Researcher: A helix-borne glutamate sits beside a tryptophan on our target, a DUF5071 domain-containing protein from Pseudomonadota.

The target sequence is: MRSDLAALLPKDKMDTERAKAIIALNHAEVEPLLPALLEWMQDINWPVAQVLQPFLARVGRPLAPHVRNVLETDDDVWKGWVLRHIVAESPELQAMLGGDIERLANHPTPGERAEELDILAKELLA

The starting nanobody is: QVQLVESGGGLVQAGGSLRLSCAASGFTFSIYPMYWYRQAPGKEREWVAAIQPVLGNTRYADSVKGRFTISRDNAKNTVYLQMNSLKPEDTAVYYCNVQVYGFYGETTDYWGQGTQVTVSA

How do they meet?

Modeller: Every structure and outcome here is computed, not measured. Numbering is sequential along each chain, rather than by an antibody scheme. That glutamate, target Glu39, hydrogen-bonds to the binder's CDR2 backbone. CDR1 lies against the target's N-terminus and Pro32, Leu33 and Pro35, while CDR3 reaches target Ala28, Glu31 and His66. Each mutant is compared with its parent, the best design so far.

Researcher: What happens with binder mutations Pro33 to Met, Leu55 to Asn and Tyr101 to Ser?

Modeller: The calculation strongly disfavors them. In the parent, Pro33 meets target Pro35, Leu55 lies against target Trp40 and Trp46, and Tyr101 hydrogen-bonds to target His66. The mutant has no reliable pose. Lost hydrophobic surface is plausible, but no single mutation can be blamed.

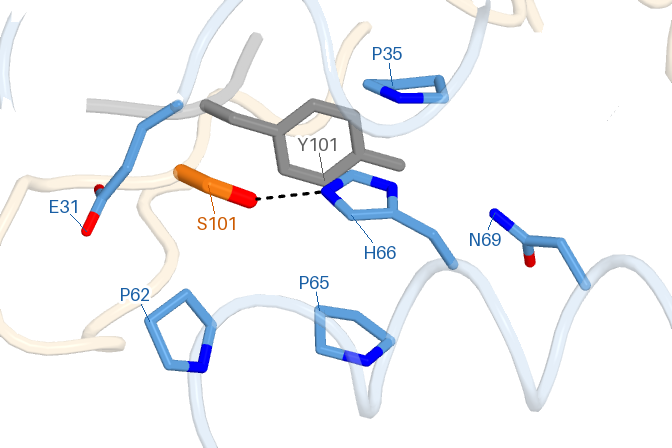
Binder Tyr101 to Ser (old side chain gray, new orange), with target residues including Pro35 and His66 in blue. Dashes in these pictures mark polar contacts in a single prediction; a bond that most other predictions lack is treated as absent in the text.

Researcher: And Thr28 to Ile?

Modeller: Predicted stability is about unchanged, so the parent stays. Threonine only grazes the target's N-terminus, whereas isoleucine rests against Met1, Ser3 and Leu5 there, without evident benefit.

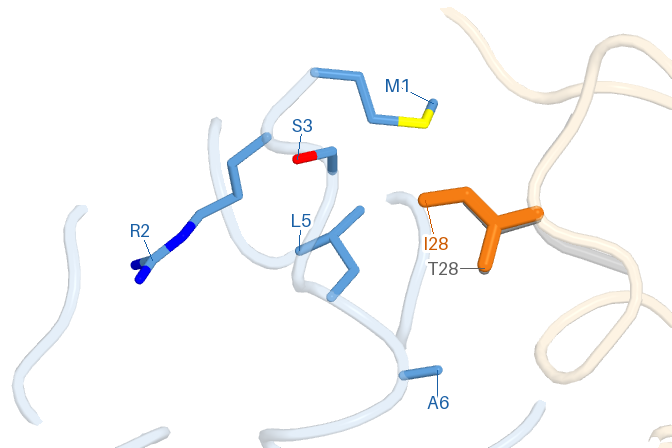
Thr28 to Ile, beside target Met1, Ser3 and Leu5.

Researcher: What about Pro53 to Ile with Tyr104 to Glu?

Modeller: The calculation is roughly indifferent, and neither is kept. Ile53 retains proline's contacts with target Ala36 and Glu39, adding Pro35 and a backbone hydrogen bond to Glu39. Position 104 keeps its backbone bond to target Glu31 but loses that to Arg61. Gains and losses may cancel.

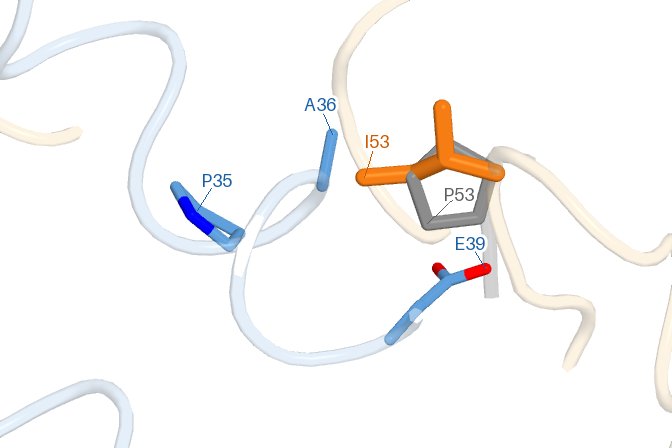
Pro53 to Ile, with target Pro35, Ala36 and Glu39.

Researcher: Ile31 to Leu and Tyr101 to Trp?

Modeller: This pair is predicted to destabilize the complex. Ile31 normally fits among target Ala6, Pro32 and Leu33, and Tyr101 against target Pro35 and His66. Altered branching or a larger ring might fit poorly, but the mutant's placement is too uncertain to tell.

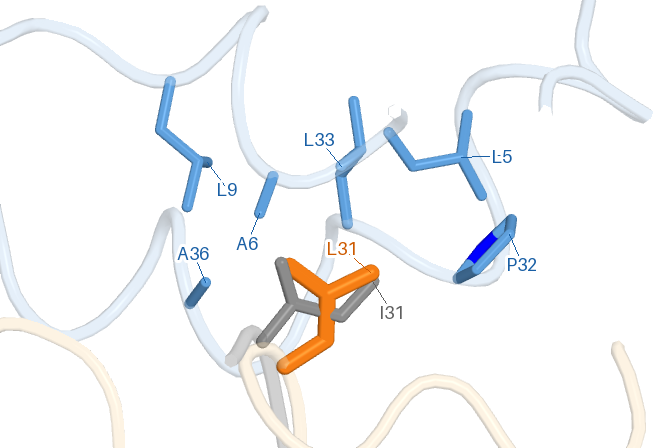
Ile31 to Leu, among target Ala6, Pro32 and Leu33.

Researcher: How does Pro53 to His fare with Gly105 to Ile?

Modeller: It is heavily disfavored by the calculation, with no dependable pose. The parent's Pro53 touches target Ala36 and Glu39, and its Gly105 backbone bonds to target Glu31. Replacing rigid proline or flexible glycine could reshape either loop.

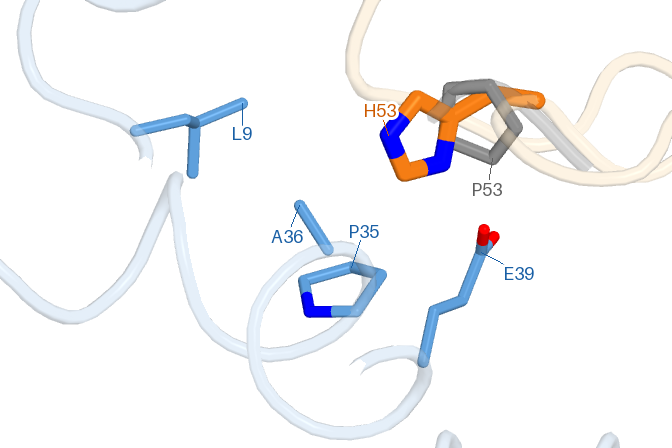
Pro53 to His, near target Ala36 and Glu39.

Researcher: Suppose Thr28 to Ile comes with Tyr32 to Phe.

Modeller: That mutant is favored by the calculation and becomes the parent. Ile28 again meets the target's N-terminus, while Phe32 keeps target Met1 and gains Pro32. Binder Gly56 also gains a backbone bond to target Glu39. Since Ile28 alone is neutral, removing the hydroxyl probably helps beside these nonpolar residues, perhaps in concert with Ile28.

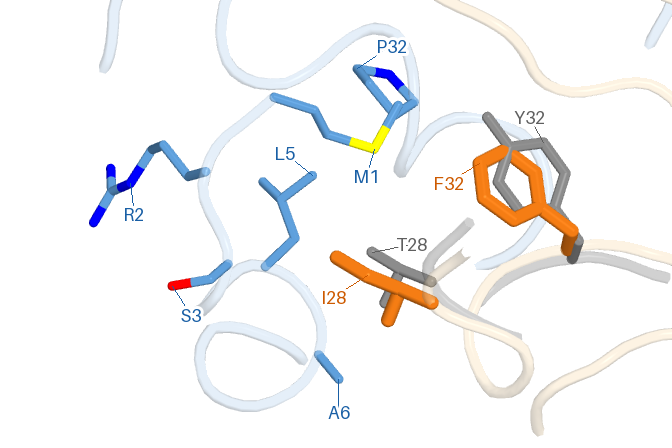
Thr28 to Ile and Tyr32 to Phe, with target Met1, Leu5 and Pro32.

Researcher: Asn57 to Thr, Gln99 to Glu and Phe103 to Tyr?

Modeller: Together they are predicted to stabilize the complex, and all carry forward. Thr57 keeps asparagine's hydrogen bond to target Gln42 and contact with Trp78, but drops the bond to Asp75. Where Phe103 touches only target Ala28, Tyr103 adds Met1, Glu29, Pro32 and a hydrogen bond to the Arg2 backbone. Position 99 has no lasting contact either way. The broader CDR3 footprint may help, though nothing isolates it.

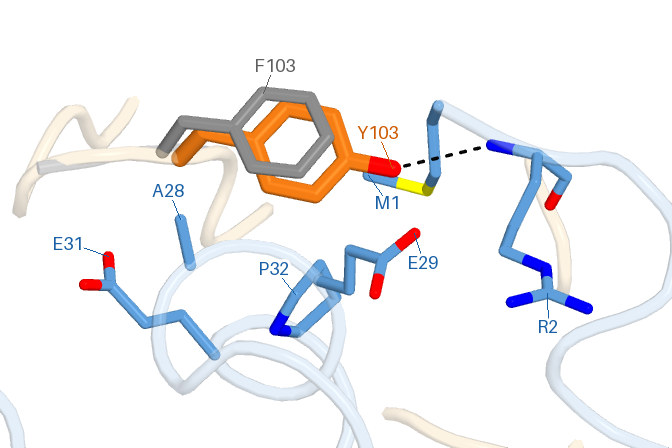
Phe103 to Tyr, with target Met1, Arg2, Ala28, Glu29 and Pro32.

Researcher: What does Thr107 to Val do?

Modeller: The calculation favors it, so it joins the parent. Neither side chain steadily touches the target, and binder Tyr35 loses a hydrogen bond to target Asn69. The contacts do not explain this gain.

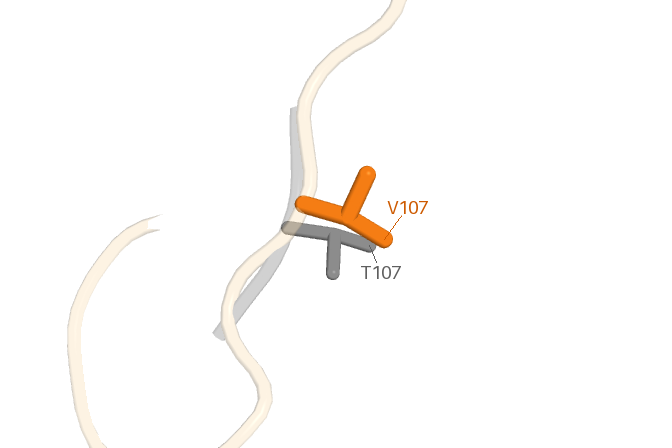
Thr107 to Val, with no target residue near enough to draw.

Researcher: Tyr35 to Lys plus Pro53 to Asp?

Modeller: A large destabilization is predicted, and no trustworthy pose emerges. In the parent, Tyr35 only brushes target Asn69, while Pro53 adjoins target Ala36 and Glu39. Aspartate there might be repelled by the glutamate, although the lysine could also contribute.

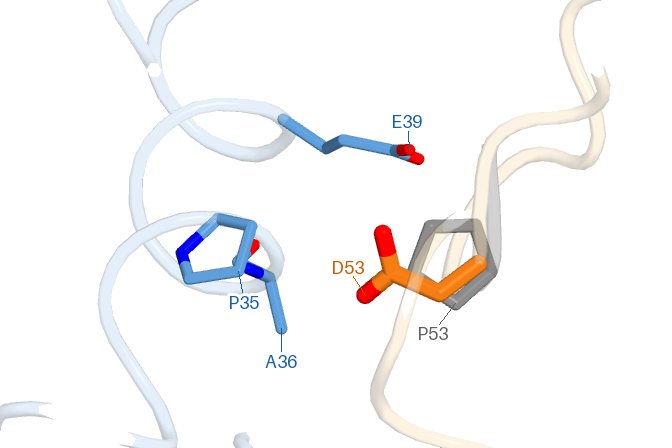
Pro53 to Asp, beside target Pro35, Ala36 and Glu39.

Researcher: Consider Leu55 to Ser, Thr57 to His and Gly105 to Lys.

Modeller: They are sharply disfavored by the calculation, leaving the binder's position unresolved. Serine would probably forfeit leucine's cover of target Trp40 and Trp46, histidine might crowd target Gln42 and Trp78, and lysine could disturb the backbone bond to target Glu31. These possibilities cannot be separated.

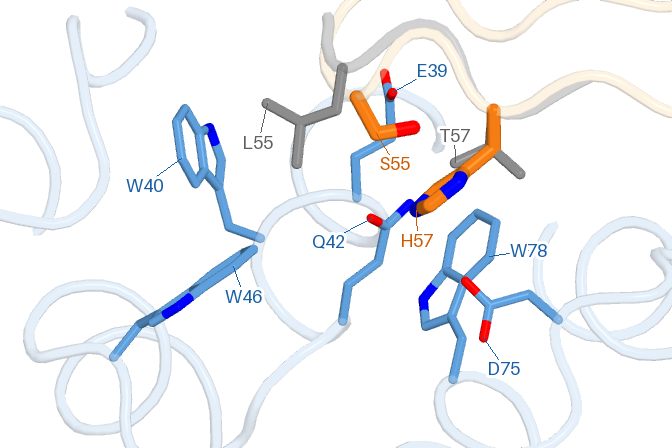
Leu55 to Ser and Thr57 to His, laid onto the parent's pose, with target Trp40, Gln42, Trp46 and Trp78.

Researcher: What if we revert Phe32 to Tyr and Thr57 to Asn?

Modeller: That is predicted to destabilize the complex greatly, so the parent stands. Tyr32 only skims target Met1 and Pro32, where phenylalanine sits closely. Asn57 keeps target Gln42 and Trp78 and regains its bond to Asp75. Looser nonpolar contact may outweigh added hydrogen bonding, though the reversions come together.

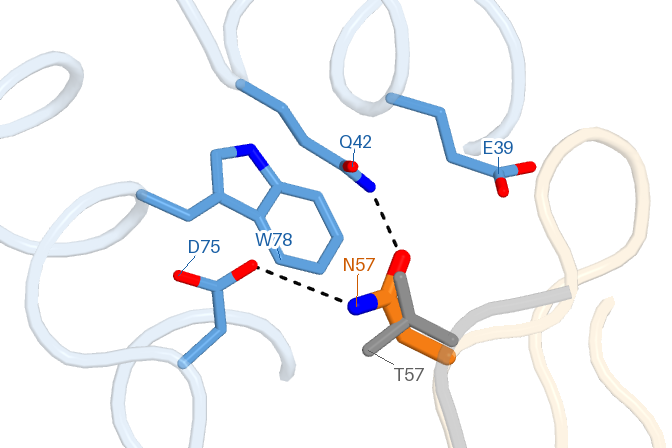
Thr57 to Asn, with target Gln42, Asp75 and Trp78.

Researcher: And Thr57 to Ile with Arg59 to Tyr?

Modeller: The calculation strongly disfavors this mutant and cannot place it reliably. The parent's Thr57 hydrogen-bonds to target Gln42, and its Arg59 forms a salt bridge with target Glu72. Isoleucine lacks the hydroxyl and tyrosine the charge, so either loss could matter.

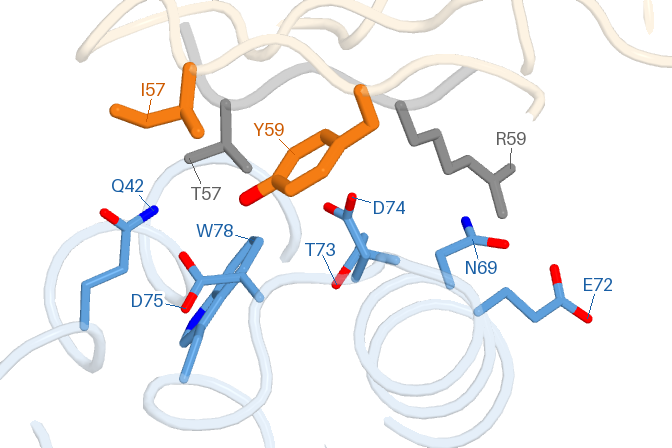
Thr57 to Ile and Arg59 to Tyr, with target Gln42, Glu72 and Trp78.

Researcher: Pro53 to Leu and Tyr101 to Phe?

Modeller: Severe destabilization is predicted, without a credible pose. The mutations alter proline's fit against target Ala36 and Glu39 and remove a hydroxyl near target Pro65 and His66. Isoleucine is tolerated at 53 in an earlier parent, so bulk alone is an unconvincing explanation.

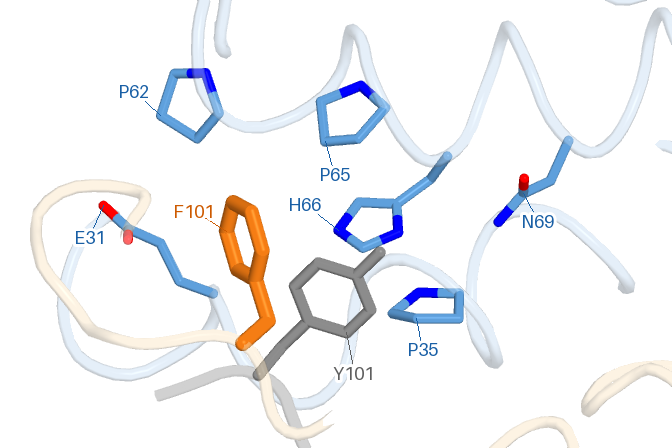
Tyr101 to Phe, laid onto the parent's pose, near target Pro65 and His66.

Researcher: What about Tyr103 to Met with Glu106 to Asp?

Modeller: The pair is predicted to stabilize the complex and makes the new parent. Met103 keeps only target Ala28 and Glu29 from tyrosine's wider footprint, and position 106 has no persistent contact before or after. Binder Tyr35 regains its bond to target Asn69, while binder Arg59 loses one to the target's Glu72 backbone. These shifts offer no clear explanation.

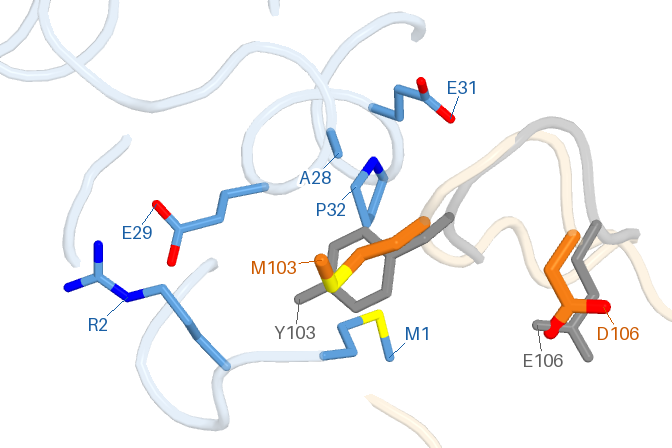
Tyr103 to Met and Glu106 to Asp, with target Ala28 and Glu29.

Researcher: Ser30 to Glu, Met103 to Phe and Asp106 to Ser?

Modeller: This mutant is disfavored by the calculation and set aside. Glu30 meets target Ala6 more fully than serine does, Phe103 trades target Ala28 for Pro32, and position 106 still lacks steady contact. Elsewhere, binder Ile31 loses target Leu5, binder Tyr104 loses target Ala28, and binder Gly56 loses its bond to target Glu39. Those indirect losses may be the cost.

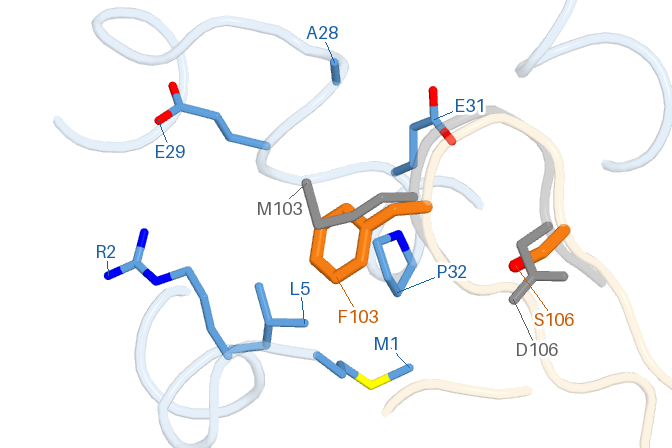
Met103 to Phe and Asp106 to Ser, with target Ala28, Glu29 and Pro32.

Researcher: Which design comes out best overall?

Modeller: The one carrying Ile28, Phe32, Thr57, Glu99, Met103, Asp106 and Val107. The calculation strongly favors it over the start and models its interface confidently.

Its sequence is: QVQLVESGGGLVQAGGSLRLSCAASGFIFSIFPMYWYRQAPGKEREWVAAIQPVLGTTRYADSVKGRFTISRDNAKNTVYLQMNSLKPEDTAVYYCNVEVYGMYGDVTDYWGQGTQVTVSA

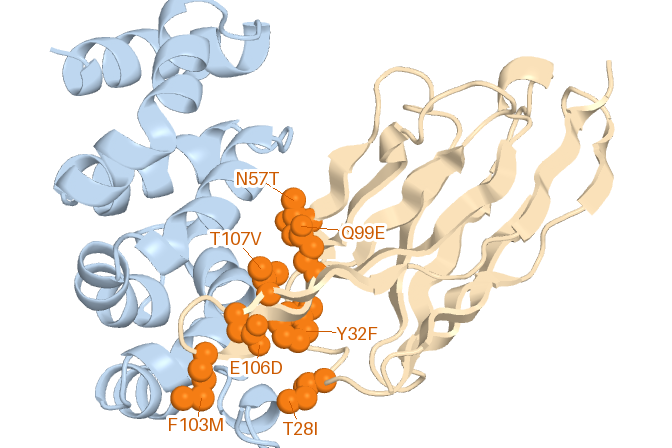
The final complex, target pale blue and binder pale orange, with side chains that differ from the start as orange spheres.

Researcher: So what does this target want from a binder?

Modeller: The predictions favor a CDR2 whose backbone at 54 to 56 hydrogen-bonds to target Glu39, with hydrophobic Val54 and Leu55 against target Trp40. Alongside, small polar Thr57 meets target Gln42, and positive Arg59 and Lys65 pair with target Glu72 and Asp74. In CDR1, they favor nonpolar Ile28, Ile31 and Phe32 over the target patch around Leu5 and Pro32. In CDR3, the preferred design keeps Tyr101 against target His66, flexible Met103 by target Ala28 and Glu29, and backbone bonds from Tyr104 and Gly105 to target Glu31.

They argue against polar replacements for Leu55, losing Arg59's charge, and replacing Tyr101 or Gly105. Pro53 is also safest left alone. Those warnings all come from combined mutations, so each is tentative, and extra contacts alone do not ensure better predicted binding.